# Mutations in a minibinder directed at a DUF4178 domain-containing protein

Target, a DUF4178 domain-containing protein from Candidatus Borkfalkia: MQRYKFSDALLWRSMPEGADIVRAFFSEDRERRILVYRRKDETYSYTDQTLTFDDYEQEYWWRGTDNELSFYDSEESVLADIAPLLGGMTEQRIDEET

Starting minibinder: QIYIFPELDEDNKLKIEFQNEDGKRKFRFTAELNDEDDDDDKKYKWVRFVFDGEKFYIELDDDGDLSLEEQ

Backbone model:
Amino acid sequence: MQRYKFSDALLWRSMPEGADIVRAFFSEDRERRILVYRRKDETYSYTDQTLTFDDYEQEYWWRGTDNELSFYDSEESVLADIAPLLGGMTEQRIDEET
Amino acid sequence: QIYIFPELDEDNKLKIEFQNEDGKRKFRFTAELNDEDDDDDKKYKWVRFVFDGEKFYIELDDDGDLSLEEQ
């Protein structure tokens, strides 16, 4: 399952329940990501996460910040709000996961 | 001008509807304000809502009252 520090399974682990990822941005070293997601009620938000090693579990986890309580009426409004945070980040295409 | 209709139910679920000035755009949110952390001493919750390009901040204070701040 978790065979590598940066496996794809770890990439998507820390997501809100039932949410769909609609945009994903990663730092060059892939230790920080910003995910834009859509909830079941079609509200949008983002989460800014850092890959963190948990000494107790001996595993890497994505640890988020406090932006889980944000609700946007569109993907575009999320992108407008986070644009200053995306400098130096590369977007990963979601439709290539399989 | 944005019209805002908040309602907090018994389960700490904030139900809020936004309407634009002519009422042609309506958007409803349900936010669960349950605190999964063990901060029984503080129950402040800030929730940001963005509708029609405007940002609104709602805080749940220690008494369970809602306050709305417009940016």

All structures and binding outcomes described here were predicted by computation, and none came from an assay.

## The binder's sheet

Round 1 introduced E32A and R48E, and their predicted effect on binding was unfavorable. Binder Arg48, on strand 4, formed backbone hydrogen bonds with target Leu69 and Phe71 and contacted target Ser70. Glu48 kept these interactions but put a negative charge near target Asp81, a likely source of repulsion. Ala32, on binder strand 3, lost only a marginal contact with target Leu69. The starting design remained the reference.

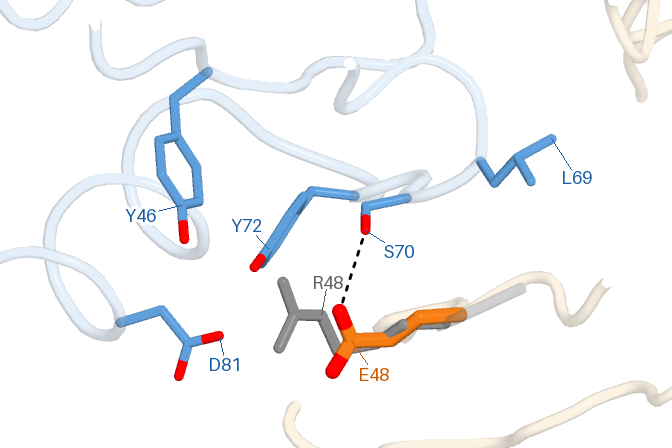
R48E is shown near target Leu69, Ser70, Tyr72 and Asp81, with the old side chain gray, the new one orange and target residues blue. These views use one predicted model apiece and draw its polar contacts as dashes; the discussion ignores those that don't recur across predictions.

Round 2 combined F18V and E69R, a variant expected to come out far ahead of the reference if tested. These positions, on binder strands 2 and 6, had no stable target contact before or after. Elsewhere, binder Phe27 gained packing against target Phe71 and Tyr72, and binder Tyr44 against target Asn67, while binder Phe29 and Val47 left target Thr43 and Leu69, respectively. The sheet may have settled differently, but direct contacts did not explain the gain. Both mutations were carried forward.

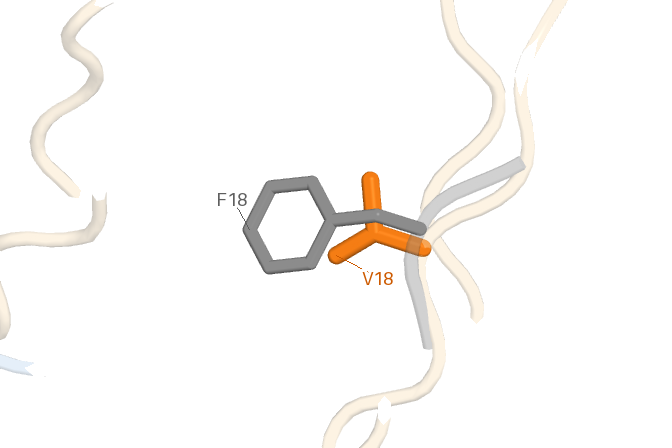
F18V is shown with no target residue close enough to draw.

In round 3, R48F with F51Q was a predicted regression from the reference. Binder Arg48 had by now formed salt bridges with target Glu68 and Asp81 and a hydrogen bond to target Tyr72. Phenylalanine kept the backbone pairing and lay against target Ser70 and Tyr72, but could not supply those polar interactions. Binder Gln51 only grazed target Asp73, where Phe51 had packed, and binder Arg25 lost its salt bridge to that aspartate. Either mutation could have been responsible.

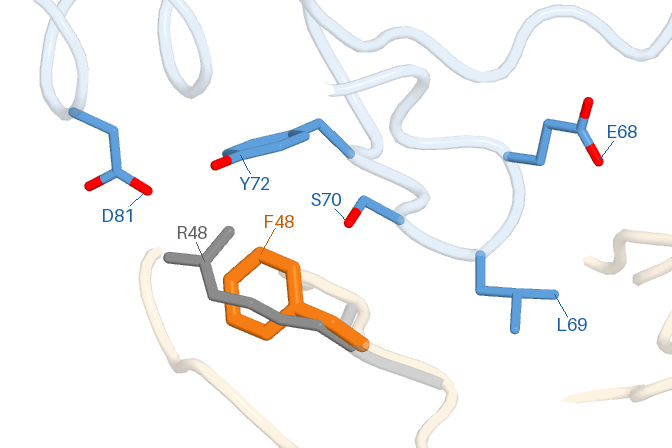
R48F is shown with target Glu68, Ser70, Tyr72 and Asp81.

When F29Y and F49M were introduced in round 4, predicted binding declined sharply. Both binder phenylalanines, on strands 3 and 4, had rested against target Phe71. Their replacements still did, and Tyr29 also reached target Thr43, but binder Phe27 lost contact with target Phe71. The added hydroxyl or the flexible methionine may have disturbed a closely fitted aromatic cluster.

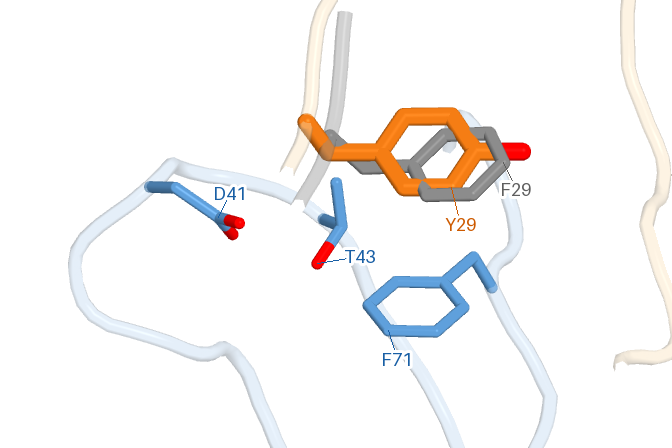
F29Y is shown beside target Asp41, Thr43 and Phe71.

Round 5 made F29S and F49D, with a strongly unfavorable computed effect. The variant could not be placed reliably on the target, so its contacts were unknown. Exchanging the binder's rings for a small polar residue and a carboxylate probably removed much of the nonpolar surface that had covered target Phe71.

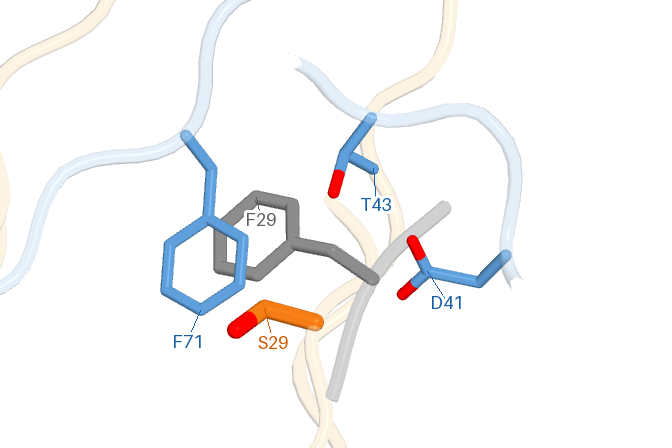
F29S is laid onto the earlier design's pose, beside target Asp41, Thr43 and Phe71.

The round 6 variant, R28K with Y44H, was expected to come out about level with the reference. Lysine at binder position 28 brushed target Thr43 as arginine had. In a binder loop, His44 gave up the tyrosine's packing against target Asn67 and Leu69, and binder Arg48 lost its salt bridge to target Glu68. These contacts appeared dispensable, and the reference was unchanged.

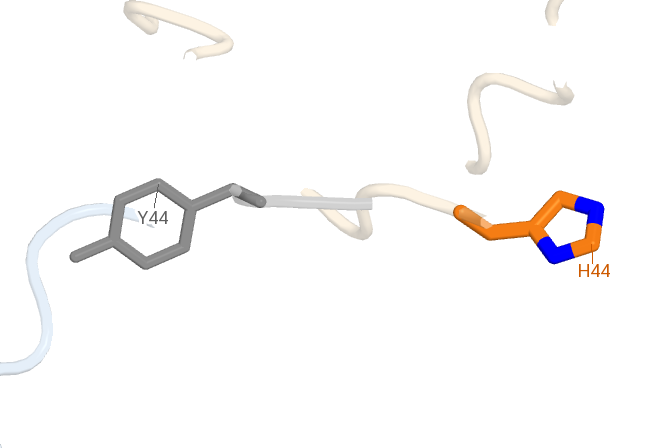
Y44H is shown with the old binder laid onto the new pose and no target residue near enough to draw.

## Around target Asp73 and Thr43

Round 7 paired R25Y with F51L and gave a large predicted regression. Binder Arg25 had reached from a loop to form a salt bridge with target Asp73, whereas the uncharged Tyr25 made no lasting contact. Binder Leu51 still packed against that aspartate. The lost charge pair, the loss of the ring on strand 4, or both could have accounted for the decline.

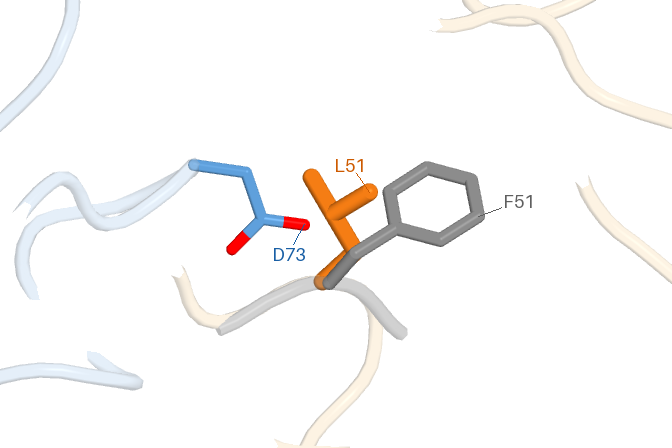
F51L is shown next to target Asp73.

With R28L and F51M in round 8, modelled binding fell steeply. Binder Leu28 lost the arginine's light contact with target Thr43, while binder Met51 stayed against target Asp73. However, binder Arg25 lost its salt bridge and binder Phe27 came away from target Tyr72. Phe51 may have helped position these binder residues, although it was never mutated alone.

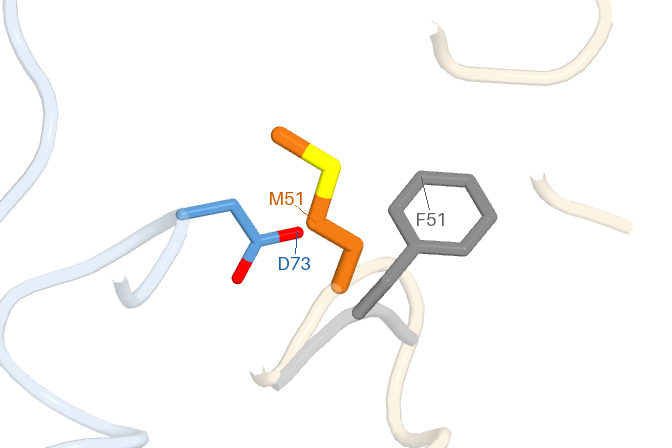
F51M is shown next to target Asp73.

In round 9, the predicted effect of R28Y and F29K was strongly unfavorable. Binder Lys29 stayed against target Phe71 and gained a salt bridge with target Asp41, while binder Tyr28 made no stable contact. Binder Phe27 and Ala31 both lost their packing against target Phe71, and Phe27 also left target Tyr72. The new charge pair apparently could not compensate for a loosened hydrophobic cluster.

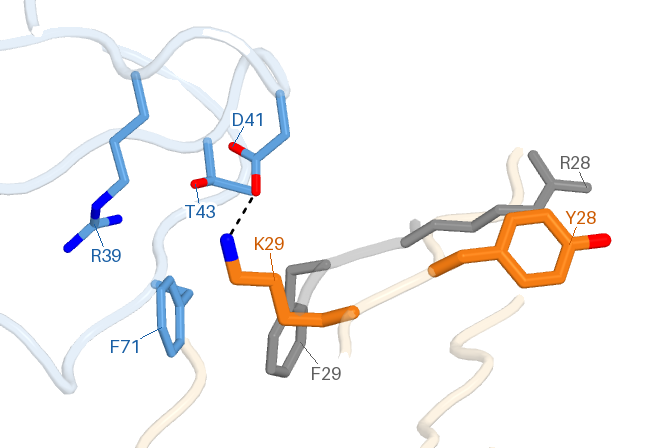
F29K and R28Y are shown with target Arg39, Asp41, Thr43 and Phe71.

Round 10 introduced R48Y and V50T, and the variant was expected to bind better than the reference. Binder Tyr48 preserved the backbone pairing, lay against target Ser70 and Tyr72, and replaced the arginine's salt bridges with a hydrogen bond to target Asp81. Binder Thr50 kept valine's backbone bond to target Phe71 and its packing against target Tyr72. It also reached target Ser77 and hydrogen-bonded to both the backbone and side chain of target Asp73.

Each new residue offered a hydroxyl on an otherwise nonpolar side chain, which plausibly suited a surface mixing aromatic and acidic groups, though their contributions could not be separated. Binder Tyr44 lost its packing against target Asn67 and Leu69. The double mutant became the reference.

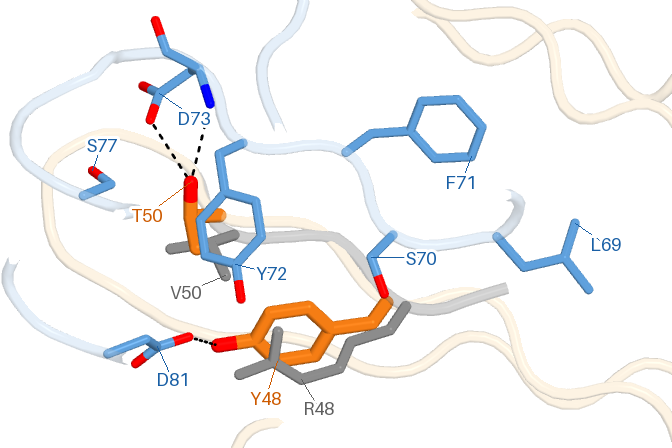
R48Y and V50T are shown with target Ser70, Phe71, Tyr72, Asp73, Ser77 and Asp81.

## Strand 3 and the binder's periphery

In round 11, F29Q with E32R was a large predicted step back. Binder Phe29 had packed against target Phe71, whereas binder Glu32 had only skimmed target Leu69. No dependable bound arrangement emerged for the variant. A polar amide in the aromatic cluster was the likelier cause, but the charge reversal could not be excluded.

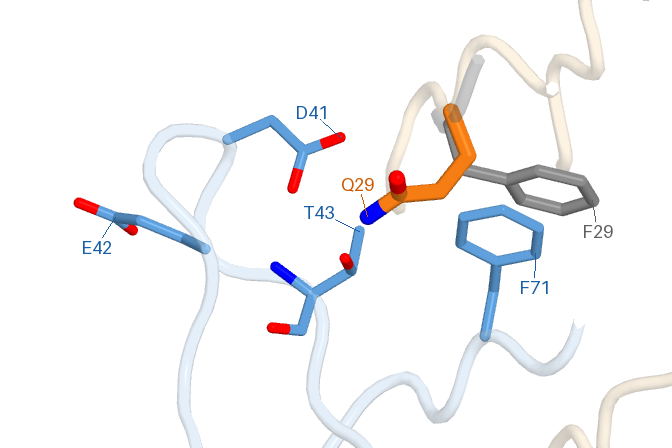
F29Q is laid onto the earlier design's pose, near target Asp41, Glu42, Thr43 and Phe71.

When D35K and E36Y were introduced in round 12, predicted binding held about steady. Neither binder loop position had previously engaged the target. Lys35 now formed a salt bridge with target Glu68, and Tyr36 lay against target Leu69. Such contacts may barely repay the cost of ordering a loop and displacing water. Neither mutation was kept.

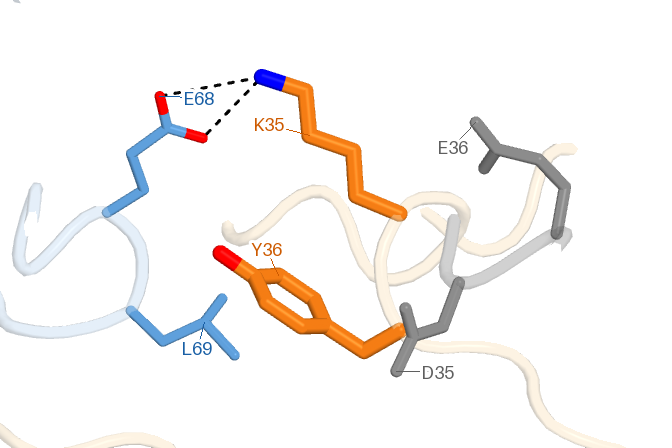
E36Y and D35K are shown with target Glu68 and Leu69, the old binder laid onto the new pose.

Round 13 made R25K and F29R, whose computed effect was strongly unfavorable. The binder's placement became uncertain. Binder Arg25 no longer had a stable target contact in this reference, so its conservative replacement seemed less likely to matter than putting a charged arginine where binder Phe29 had met target Phe71.

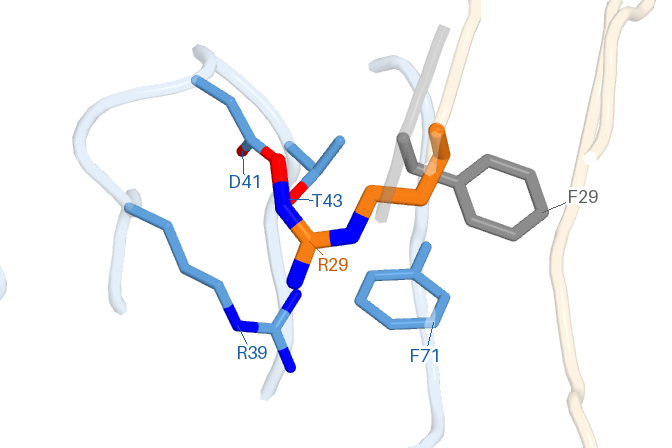
F29R is shown with target Arg39, Asp41, Thr43 and Phe71.

The round 14 variant, F5I with E36Y, was expected to bind about as well as the reference. Binder position 5, on strand 1, did not engage the target with either side chain. Binder Tyr36 made no persistent contact this time, suggesting that its earlier packing against target Leu69 was easily lost.

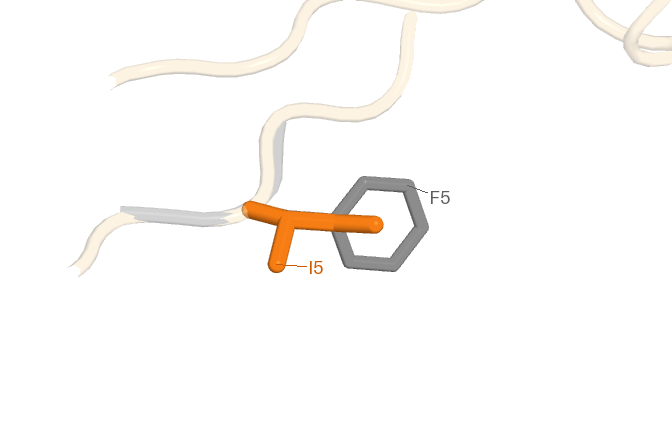
F5I is shown with no target residue within drawing range.

Round 15 combined N20D and E36Y, with essentially no predicted change. Neither binder loop position held a target contact before or after. Binder Tyr48 lost its packing against target Tyr72 and its hydrogen bond to target Asp81 without evident cost, which cautioned against crediting the round 10 gain to those contacts alone.

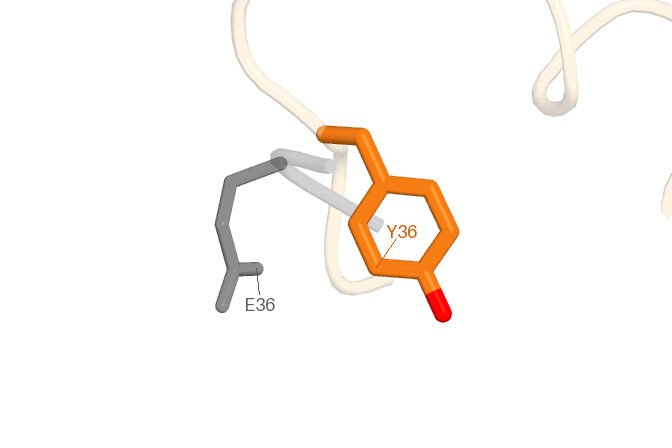
E36Y is shown with no target residue near enough to include.

## Side chains facing target Phe71

When F29M and T30K were introduced in round 16, modelled binding stayed about the same. Binder Met29 kept the packing against target Phe71. Binder Lys30 grazed that ring as threonine had, but lost a faint contact with target Asp41. Unlike the other replacements at position 29, methionine brought no charge, hydroxyl or amide, suggesting that nonpolar bulk mattered more than aromaticity. The reference was retained.

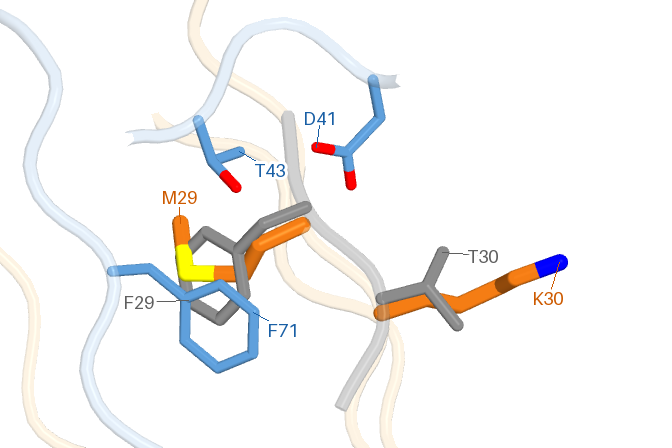
F29M and T30K are shown with target Asp41, Thr43 and Phe71.

In round 17, V47Q and Y48L had an unfavorable predicted effect. Binder Val47 had packed against target Phe71, whereas Gln47 lay against target Leu69 instead. Binder Leu48 kept the backbone pairing and the packing against target Ser70 and Tyr72, but could not hydrogen-bond to target Asp81. Because that bond had seemed expendable in round 15, reduced cover of target Phe71 was a plausible cause, though neither mutation was isolated.

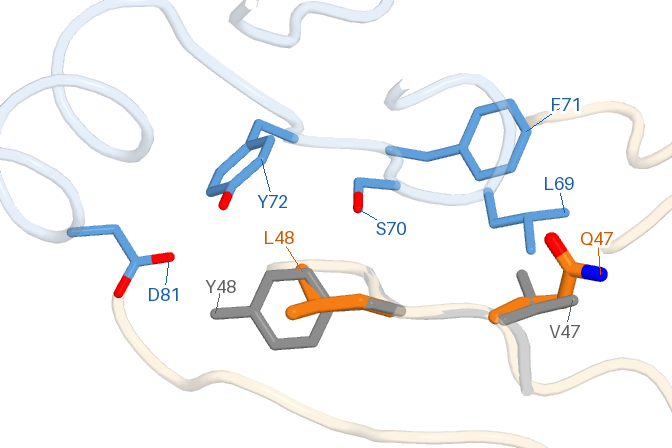
Y48L and V47Q are shown with target Leu69, Ser70, Phe71, Tyr72 and Asp81.

Round 18 introduced F27R and F29K, a variant expected to fall far behind the reference. Binder Phe27 had spanned target Thr43, Phe71, Tyr72 and Asp73, with binder Phe29 alongside it on strand 3. No reliable complex was obtained, probably because positive charges had replaced much of the binder's hydrophobic face.

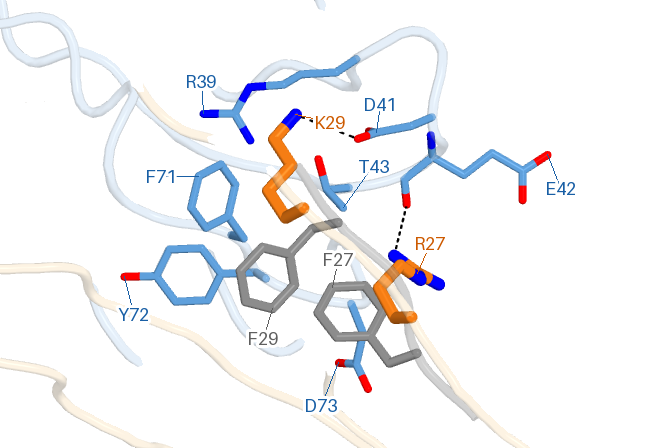
F27R and F29K are shown with target Asp41, Thr43, Phe71, Tyr72 and Asp73.

## The whole interface

The best design was the round 10 variant, carrying F18V, R48Y, V50T and E69R. It was predicted to bind far better than the starting design, and its interface was modelled with confidence.

Final sequence: QIYIFPELDEDNKLKIEVQNEDGKRKFRFTAELNDEDDDDDKKYKWVYFTFDGEKFYIELDDDGDLSLREQ

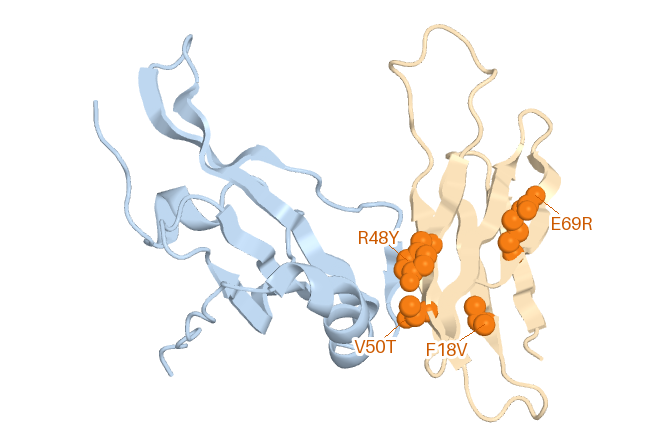
The final complex is shown with the target pale blue, the binder pale orange and the side chains that differ from the start as orange spheres.

The predictions favored a binder that paired strand 4 with the target backbone at Leu69 and Phe71, and surrounded the target's Phe71 ring with nonpolar side chains. Binder Phe27, Phe29, Ala31, Val47 and Phe49 supplied that cover. Position 29 appeared to need a large hydrophobic residue, either phenylalanine or methionine.

Toward target Tyr72, Asp73 and Asp81, the favored binder combination was Tyr48 with Thr50, offering both packing and hydroxyl groups, with phenylalanine retained at position 51. Binder Asp52 added a backbone hydrogen bond to target Asp73, and binder Lys55 a salt bridge to target Asp81, though neither was varied. Binder Val18 and Arg69 were strongly favored as a pair despite making no stable target contact.

The predictions argued against polar or charged substitutions in the cluster around target Phe71, even one that gained a salt bridge, and against an acidic binder residue at position 48 near target Asp81. Extra loop contacts with target Glu68 and Leu69 brought no predicted benefit. Because all mutations were made in pairs, the preferences at individual positions remained inferences.